Engineer: The target is the molybdopterin synthase sulfur carrier subunit from Actinomycetota, and the binder is an antibody Fv, a heavy and a light variable domain. Which surface does it cover? Residues are numbered sequentially along each chain.
Target sequence: MQISYYAGAADAAGLETEQLDADQLTVTELIGMLGTLHDGLAPVLTRCSLLVDGQRVDDPEELISAGSRIDVLPPFAGG
Starting antibody, heavy and light: VH: QVQLKQSGPGLVQPGGSLSITCTVSGFSLTNYMIHWVRQSPGKGLEWLGVILQGGDTKYNTPFTSRLSINKDNSKSQVFFKMNSLQSNDTAIYYCARDLRPYVPVAAYWGQGTLVTVSA VL: DIQMTQSPVILSVSPGERVSFSCRASQSILEVLHWYQQRTNGSPRLLIKYAKTLVSGIPSRFSGSGSGTDFTLSINSVESEDIADYYCQQTLYIPFTFGAGTKLELK

Predicted structure:
């Protein structure tokens, strides 16, 4: 799966994009994996929105396919 | 079958070094990260660190200066080394593999290695 | 570091009783909380992953619930083989911290 980080999420991850060779994951499993890979990213992820193949995903149990494109979007003011 | 086998128990003098080899079978170290956890009467279960598939390591902060985790993928071996042991480092040390690649949920555990730091 | 607080320290029950184990995180860990069983002289055994998901091969009498900071492991009818120590672990924030455990014993 390909991960793209935006704004403060990119700062916390230390990169803007990465490719991960991972099997199908839930949203919660993905968050735990990304927090393990990048020091300091986990606190930022708790506040981010996730887009999976362009669709916002809010359900922690939702399954994400191995080939998916993930966008990690930090919150904006008013949120 | 997934197995993690640890080298046998150790007796370490204060100030000494600990080395444990975790030999794995039924999977490749290129596909799974390996965690190290110890269990002591004083602090219970304590996560020490992890070696990732690519060889990068993450350590629990108090251990950063004295802990080193390395591996040899071709030999299916993970090497745990800790220096400057004191009496409160007496514990059972475990290596563990996650249930799935990249997902930090330890499901397969070694048998444990009892390490005693004698005064 | 995230502190994981388990309560009570000891649970004493009779076979067939329902029992619940409490685990509380010092800040939100979402649902990134796992439960382990450890029998005397044994290695930890994973029971529940991500607060609620029963691991393959674990008896259905075990269940988990909770999110955020408060989590519960339940056994709906305790059997003698369930006598063990039970630990929670969070894996959202490095270092991955464990609770101090709850001992389950028979009356």
């Amino acid at each position: 799966m390909q991960i793209s980080y935006y704004a403060g999420a990119a700062d916390a991850a230390g990169l803007e994009t990465e490719q991960l060779d991972a099997d199908q994951l839930t949203v919660t499993e993905l968050i735990g994996m990304l927090g393990t890979l990048h020091d300091g990213l986990a606190p930022v992820l708790t506040r981010c929105s996730l887009l999976v193949d362009g669709q916002r995903v809010d359900d922690p149990e939702e399954l994400i396919s191995a080939g998916s494109r993930i966008d990690v979007l930090p919150p904006f003011a008013g949120g | 079958q997934v197995q993690l086998k640890q080298s046998g128990p150790g007796l370490v003098q204060p100030g000494g070094s600990l080395s444990i080899t975790c030999t794995v079978s039924g999977f490749s170290l290129t596909n799974y990260m390996i965690h190290w956890v110890r269990q002591s009467p004083g602090k219970g279960l304590e996560w020490l660190g992890v070696i990732l598939q690519g060889g990068d390591t993450k350590y629990n902060t108090p251990f950063t200066s004295r802990l080193s985790i390395n591996k040899d993928n071709s030999k299916s071996q993970v090497f745990f080394k800790m220096n400057s042991l004191q009496s409160n480092d007496t514990a059972i040390y475990y290596c563990a593999r996650d249930l799935r690649p990249y997902v930090p949920v330890a499901a397969y555990w070694g048998q444990g290695t009892l390490v005693t730091v004698s005064a | 570091d995230i502190q994981m607080t388990q309560s009570p320290v000891i649970l004493s029950v009779s076979p067939g009783e329902r029992v619940s184990f409490s685990c509380r995180a010092s800040q939100s860990i979402l649902e990134v909380l796992h439960w382990y069983q450890q029998r005397t002289n044994g290695s930890p055994r994973l029971l529940i992953k991500y607060a609620k998901t029963l691991v393959s091969g674990i008896p259905s009498r075990f269940s988990g619930s909770g999110s955020g900071t408060d989590f519960t492991l339940s056994i709906n009818s305790v059997e003698s083989e369930d006598i063990a120590d039970y630990y929670c672990q969070q894996t959202l924030y490095i270092p991955f911290t464990f609770g101090a455990g709850t001992k389950l014993e028979l009356k």

Analyst: It covers a mostly helical face of the target. Apolar residues such as I31, M33, T36, L37, A42 and P43 make up much of it, with acidic E29, D39 and E61 among them. The structures and the binding outcomes discussed here are all computed; none is a measurement.

Engineer: Begin with light F96→Y, in CDR-L3. F96 packs against target T36. Does the mutation confer improved recognition of the target?

Analyst: No; predicted recognition is about unaffected, so F96 stays. Y96 keeps the packing on T36 and adds a hydrogen bond to it. The polar gain may simply be offset by the cost of burying a hydroxyl.

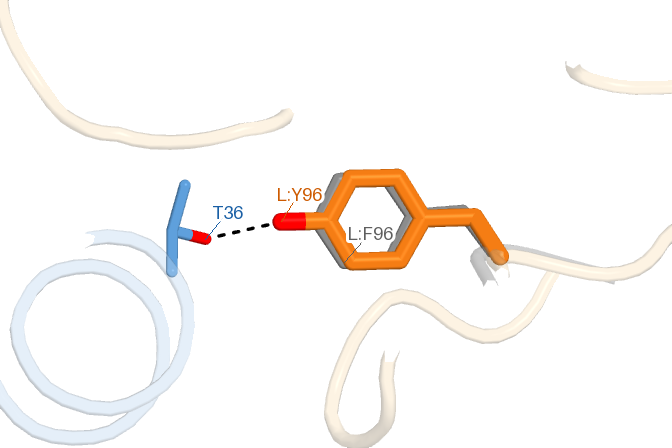
Close-up of light F96→Y, with the old side chain gray, the new one orange and target residue T36 blue. Only one of the repeated predictions is pictured each time, with dashes for its possible hydrogen bonds; the discussion ignores those that don't recur across predictions.

Engineer: Next is heavy D56→E, in CDR-H2. D56 has no steady contact with the target. What is the likely consequence for target engagement?

Analyst: Probably stronger engagement, by a plain margin, and this variant becomes the incumbent. E56 makes no steady target contact either. A salt bridge between light K52 and target E61 appears elsewhere in the model, but nothing ties it clearly to this mutation, so the contacts leave the gain unexplained.

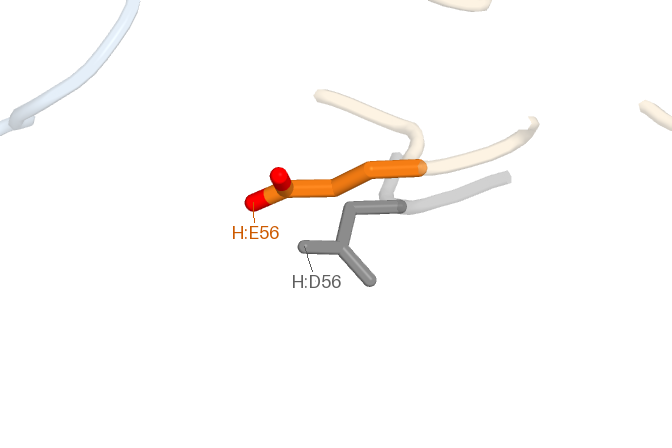
Close-up of heavy D56→E; no target residue is close enough to be drawn.

Engineer: On that background, take heavy V103→I, in CDR-H3. V103 packs against target E29. Is the variant predicted to improve on the incumbent?

Analyst: No, it is roughly equal, and V103 is kept. I103 still packs on E29 and reaches L25 as well. Both side chains are branched and apolar, so the site probably accepts either, with little return for the extra carbon.

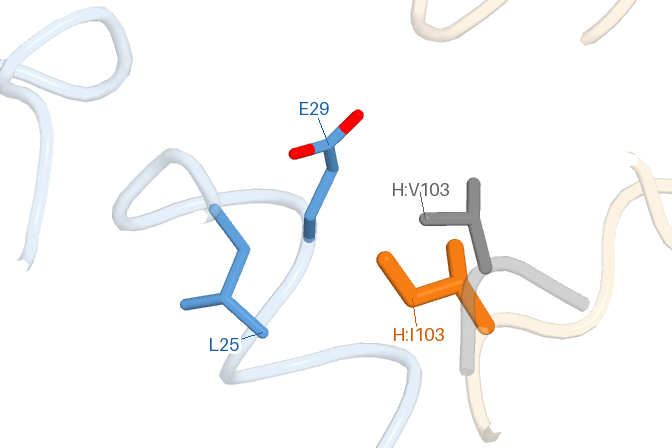
Close-up of heavy V103→I with target residues L25 and E29.

Engineer: One position along CDR-H3 is heavy P104, which packs on target M33 and T36. Is P104→V tolerated without loss of affinity?

Analyst: Yes, and predicted affinity even improves, by a large margin. The variant is the new incumbent. V104 packs on M33 but no longer on T36, so contact count cannot explain the gain. Perhaps the loop settles better without proline's rigid ring.

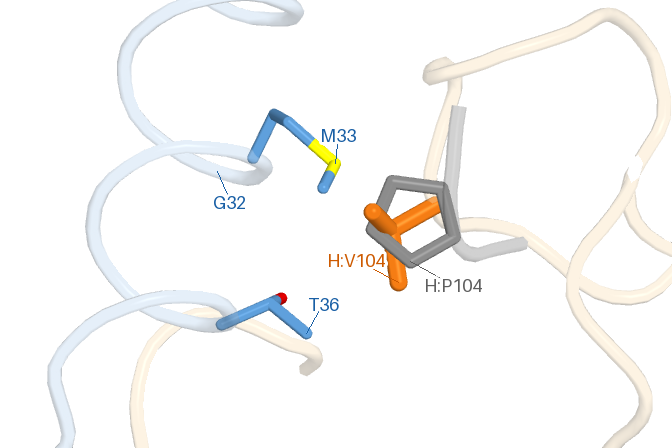
Close-up of heavy P104→V with target residues G32, M33 and T36.

Engineer: Now heavy Y32→G, in CDR-H1. Y32 has no steady target contact. Would this be an affinity-maturing change?

Analyst: No, predicted affinity stays flat, and Y32 remains. G32 touches nothing on the target either. Removing a side chain that isn't engaged plausibly costs little here.

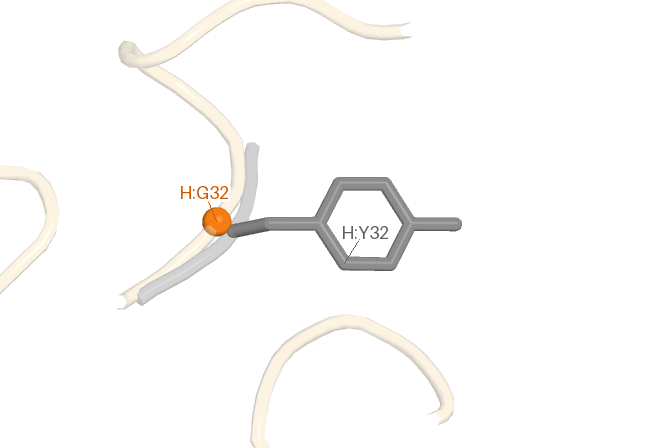
Close-up of heavy Y32→G; no target residue is close enough to be drawn.

Engineer: Back to CDR-L3, with light Y93→F. Y93 packs on target A42 and P43. Does losing the hydroxyl improve recognition?

Analyst: Yes, predicted recognition plainly improves, and F93 is carried forward. It holds A42 and P43 and also packs on T46. Phenylalanine keeps the aromatic ring without a polar group to bury, which likely suits this largely apolar patch.

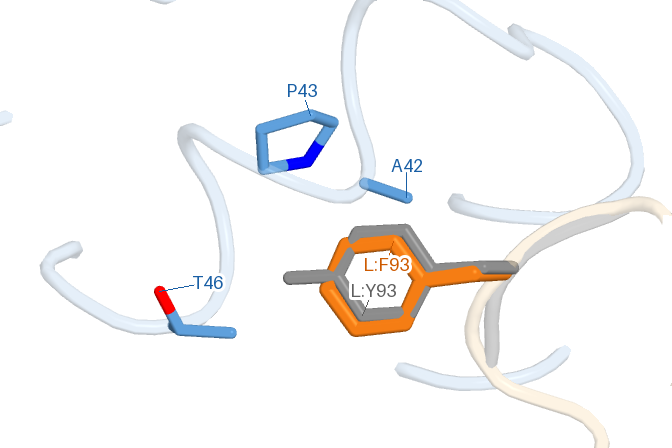
Close-up of light Y93→F with target residues A42, P43 and T46.

Engineer: Consider heavy L52→M, in CDR-H2. L52 makes only glancing contact with target L37. What should it do to engagement?

Analyst: Probably nothing much: the prediction is about level, and L52 stays. M52 packs more firmly on L37, but heavy M33 loses its packing on target M33. One apolar contact may be traded for another.

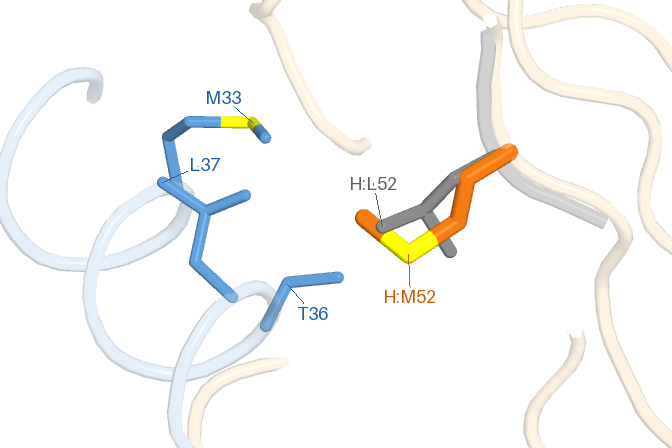
Close-up of heavy L52→M with target residues M33, T36 and L37.

Engineer: Light L92, in CDR-L3, packs on target I31. With respect to the target, is L92→V predicted to be an improvement on the incumbent?

Analyst: No, it is a large step backward, and L92 is kept. V92 only grazes I31, G35, A42 and T46, and the salt bridge from light K49 to target E29 disappears from the model. Valine is smaller than leucine and probably fills this apolar site poorly.

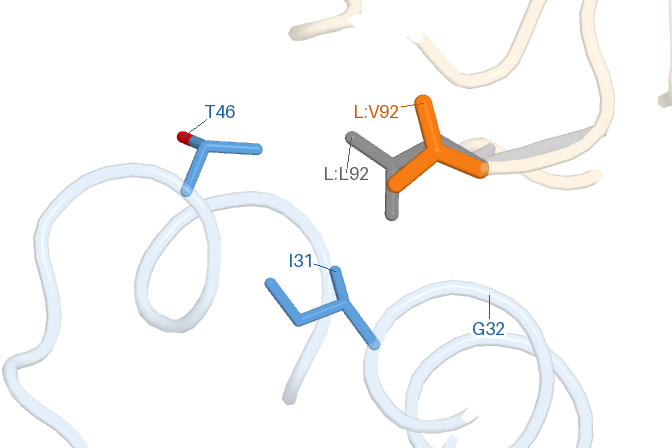
Close-up of light L92→V with target residues I31, G32 and T46.

Engineer: Return to heavy V103, still packed on target E29, and strip it back with V103→G. Is that tolerated without loss of affinity?

Analyst: No, a large loss of affinity is predicted, and V103 stays. G103 has no steady target contact, and the packing of heavy M33 and V104 on the target goes too. Glycine offers no side chain to pack and may leave the loop too flexible.

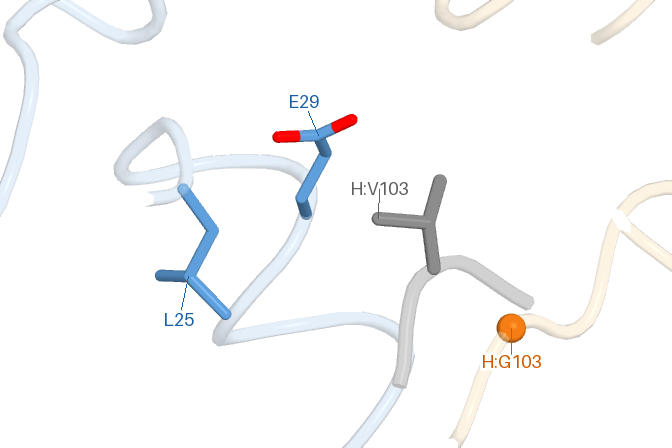
Close-up of heavy V103→G with target residues L25 and E29.

Engineer: Heavy Y102, also in CDR-H3, packs on target L20, D21, A22 and M33. Would Y102→A be affinity-maturing?

Analyst: No, predicted affinity stays about flat, and Y102 remains. A102 touches only L25 and M33. Tyrosine's wide contact seems to add little net binding in the model, though the contacts alone don't say why.

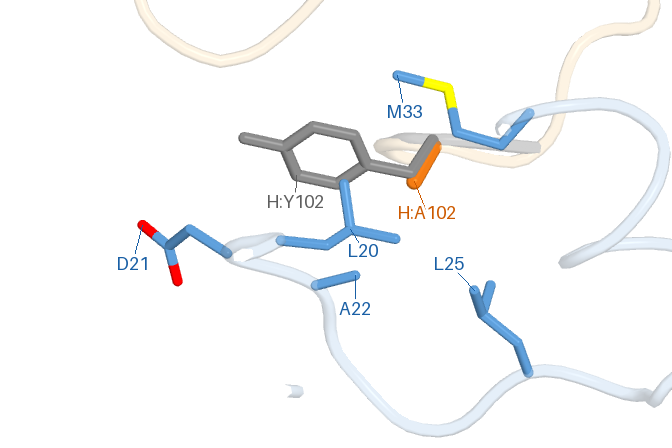
Close-up of heavy Y102→A with target residues L20, D21, A22, L25 and M33.

Engineer: What about reversing an earlier change, heavy V104→P, now that light F93 is present? V104 packs on target M33. Does recognition improve?

Analyst: No, predicted recognition worsens, so V104 holds its place. P104 packs on both M33 and T36, while heavy M33 loses T36. Again proline makes more contacts of its own yet ranks lower, which fits the idea that its rigidity suits this loop badly.

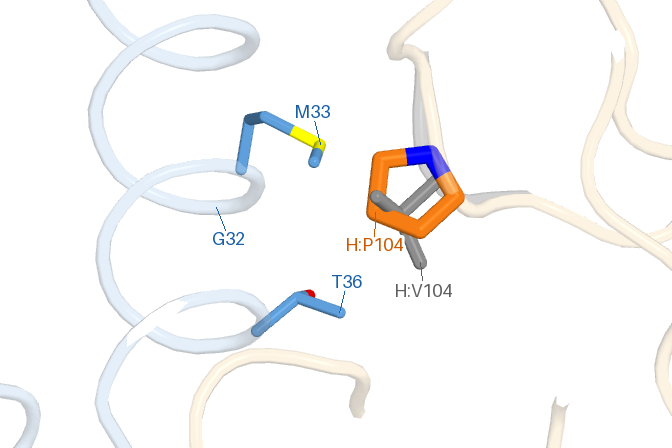
Close-up of heavy V104→P with target residues G32, M33 and T36.

Engineer: Heavy R100, in CDR-H3, forms a salt bridge with target E29 and hydrogen-bonds to the backbone of Q24. Predict the consequence of R100→T.

Analyst: Probably weaker engagement, and R100 is retained. T100 has no steady target contact. Threonine is short and uncharged, so it cannot replace the charge pairing with E29.

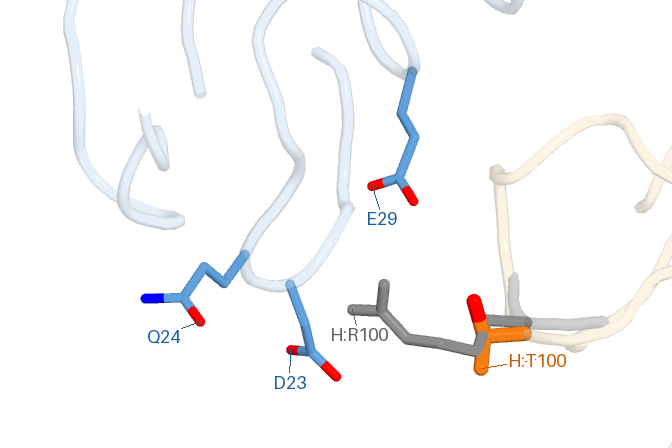
Close-up of heavy R100→T with target residues D23, Q24 and E29.

Engineer: Try heavy Y102 again, this time as Y102→S. The tyrosine still packs on target L20, D21, A22 and M33. Is this variant expected to beat the incumbent?

Analyst: No, it is roughly equal, and Y102 stays. S102 keeps only M33, and light L92 loses its packing on I31 in this model. As with alanine, a small side chain appears to be enough here.

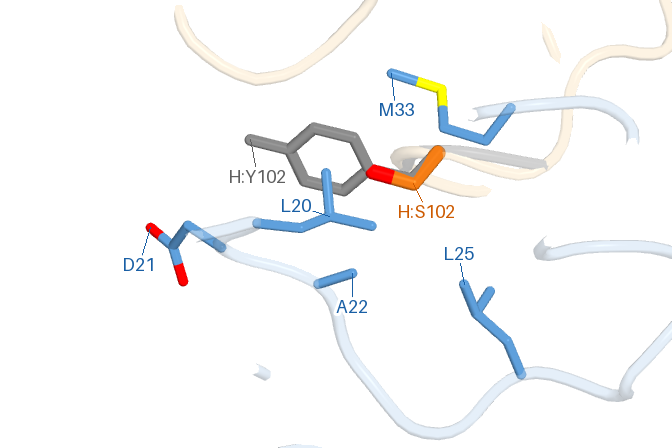
Close-up of heavy Y102→S with target residues L20, D21, A22, L25 and M33.

Engineer: Light L30, in CDR-L1, packs on target I31 and T46. Is L30→W tolerated without loss of affinity?

Analyst: No, some affinity is predicted to be lost, and L30 is kept. W30 packs on V27, I31 and P60 but gives up T46, which light F93 also releases. The indole is probably too bulky to fit without disturbing its neighbors.

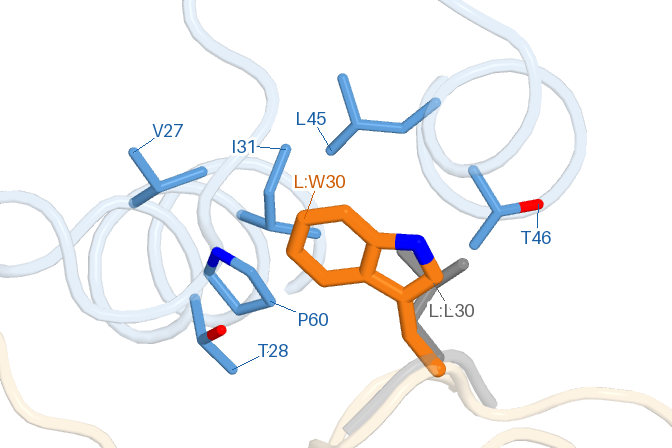
Close-up of light L30→W with target residues V27, T28, I31, L45, T46 and P60.

Engineer: Finally, light L92→G, removing the side chain that packs on target I31. Would that mature affinity?

Analyst: No, it is predicted to erode affinity severely, and L92 stays. G92 only brushes G35 and A42. With no side chain, glycine leaves the apolar contact with I31 unmade.

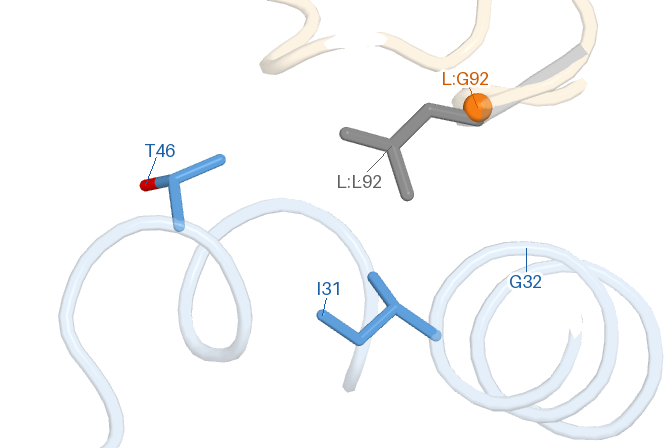
Close-up of light L92→G with target residues I31, G32 and T46.

Engineer: Which design stands at the end?

Analyst: The Y93→F variant remains the incumbent. It carries heavy D56→E and P104→V with light Y93→F, and is predicted to bind far better than the start.
Final antibody, heavy and light: VH: QVQLKQSGPGLVQPGGSLSITCTVSGFSLTNYMIHWVRQSPGKGLEWLGVILQGGETKYNTPFTSRLSINKDNSKSQVFFKMNSLQSNDTAIYYCARDLRPYVVVAAYWGQGTLVTVSA VL: DIQMTQSPVILSVSPGERVSFSCRASQSILEVLHWYQQRTNGSPRLLIKYAKTLVSGIPSRFSGSGSGTDFTLSINSVESEDIADYYCQQTLFIPFTFGAGTKLELK

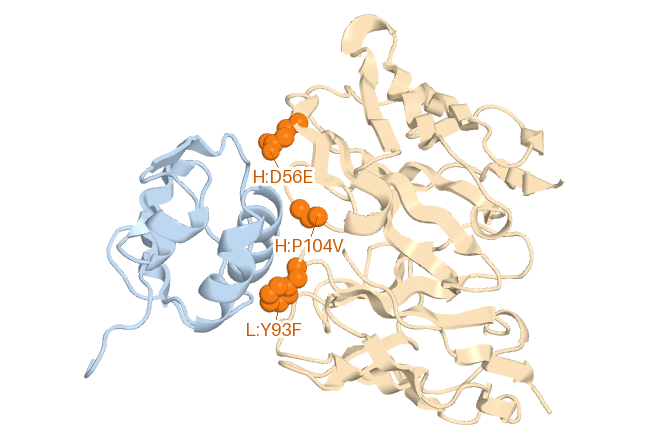
The whole final complex, target pale blue and binder pale orange, with the side chains that differ from the start as orange spheres.

Engineer: So what does this target want from a binder?

Analyst: The predictions favor apolar side chains of the right size against the helical face. Light 92 wants leucine, since both valine and glycine cost heavily. Heavy 103 wants a branched aliphatic, valine or isoleucine, and not glycine. Light 93 favors phenylalanine over tyrosine, and light 30 favors leucine over tryptophan.

At heavy 104, valine ranks above proline in both directions of the swap, though the contacts don't show why. Heavy 100 favors arginine, facing target E29, over threonine. Heavy K58 and light K49 also pair with target acids, D39 and E29, but neither is tested by mutation.

Other positions look permissive: heavy 32 accepts glycine, heavy 52 methionine, heavy 102 alanine or serine, and light 96 tyrosine, all without clear gain. Glutamate at heavy 56 is favored over aspartate, but without a contact to explain it, that is a weak basis for a general rule. Above all, avoid hollowing out light 92 or heavy 103, and don't judge a mutation by its number of contacts alone.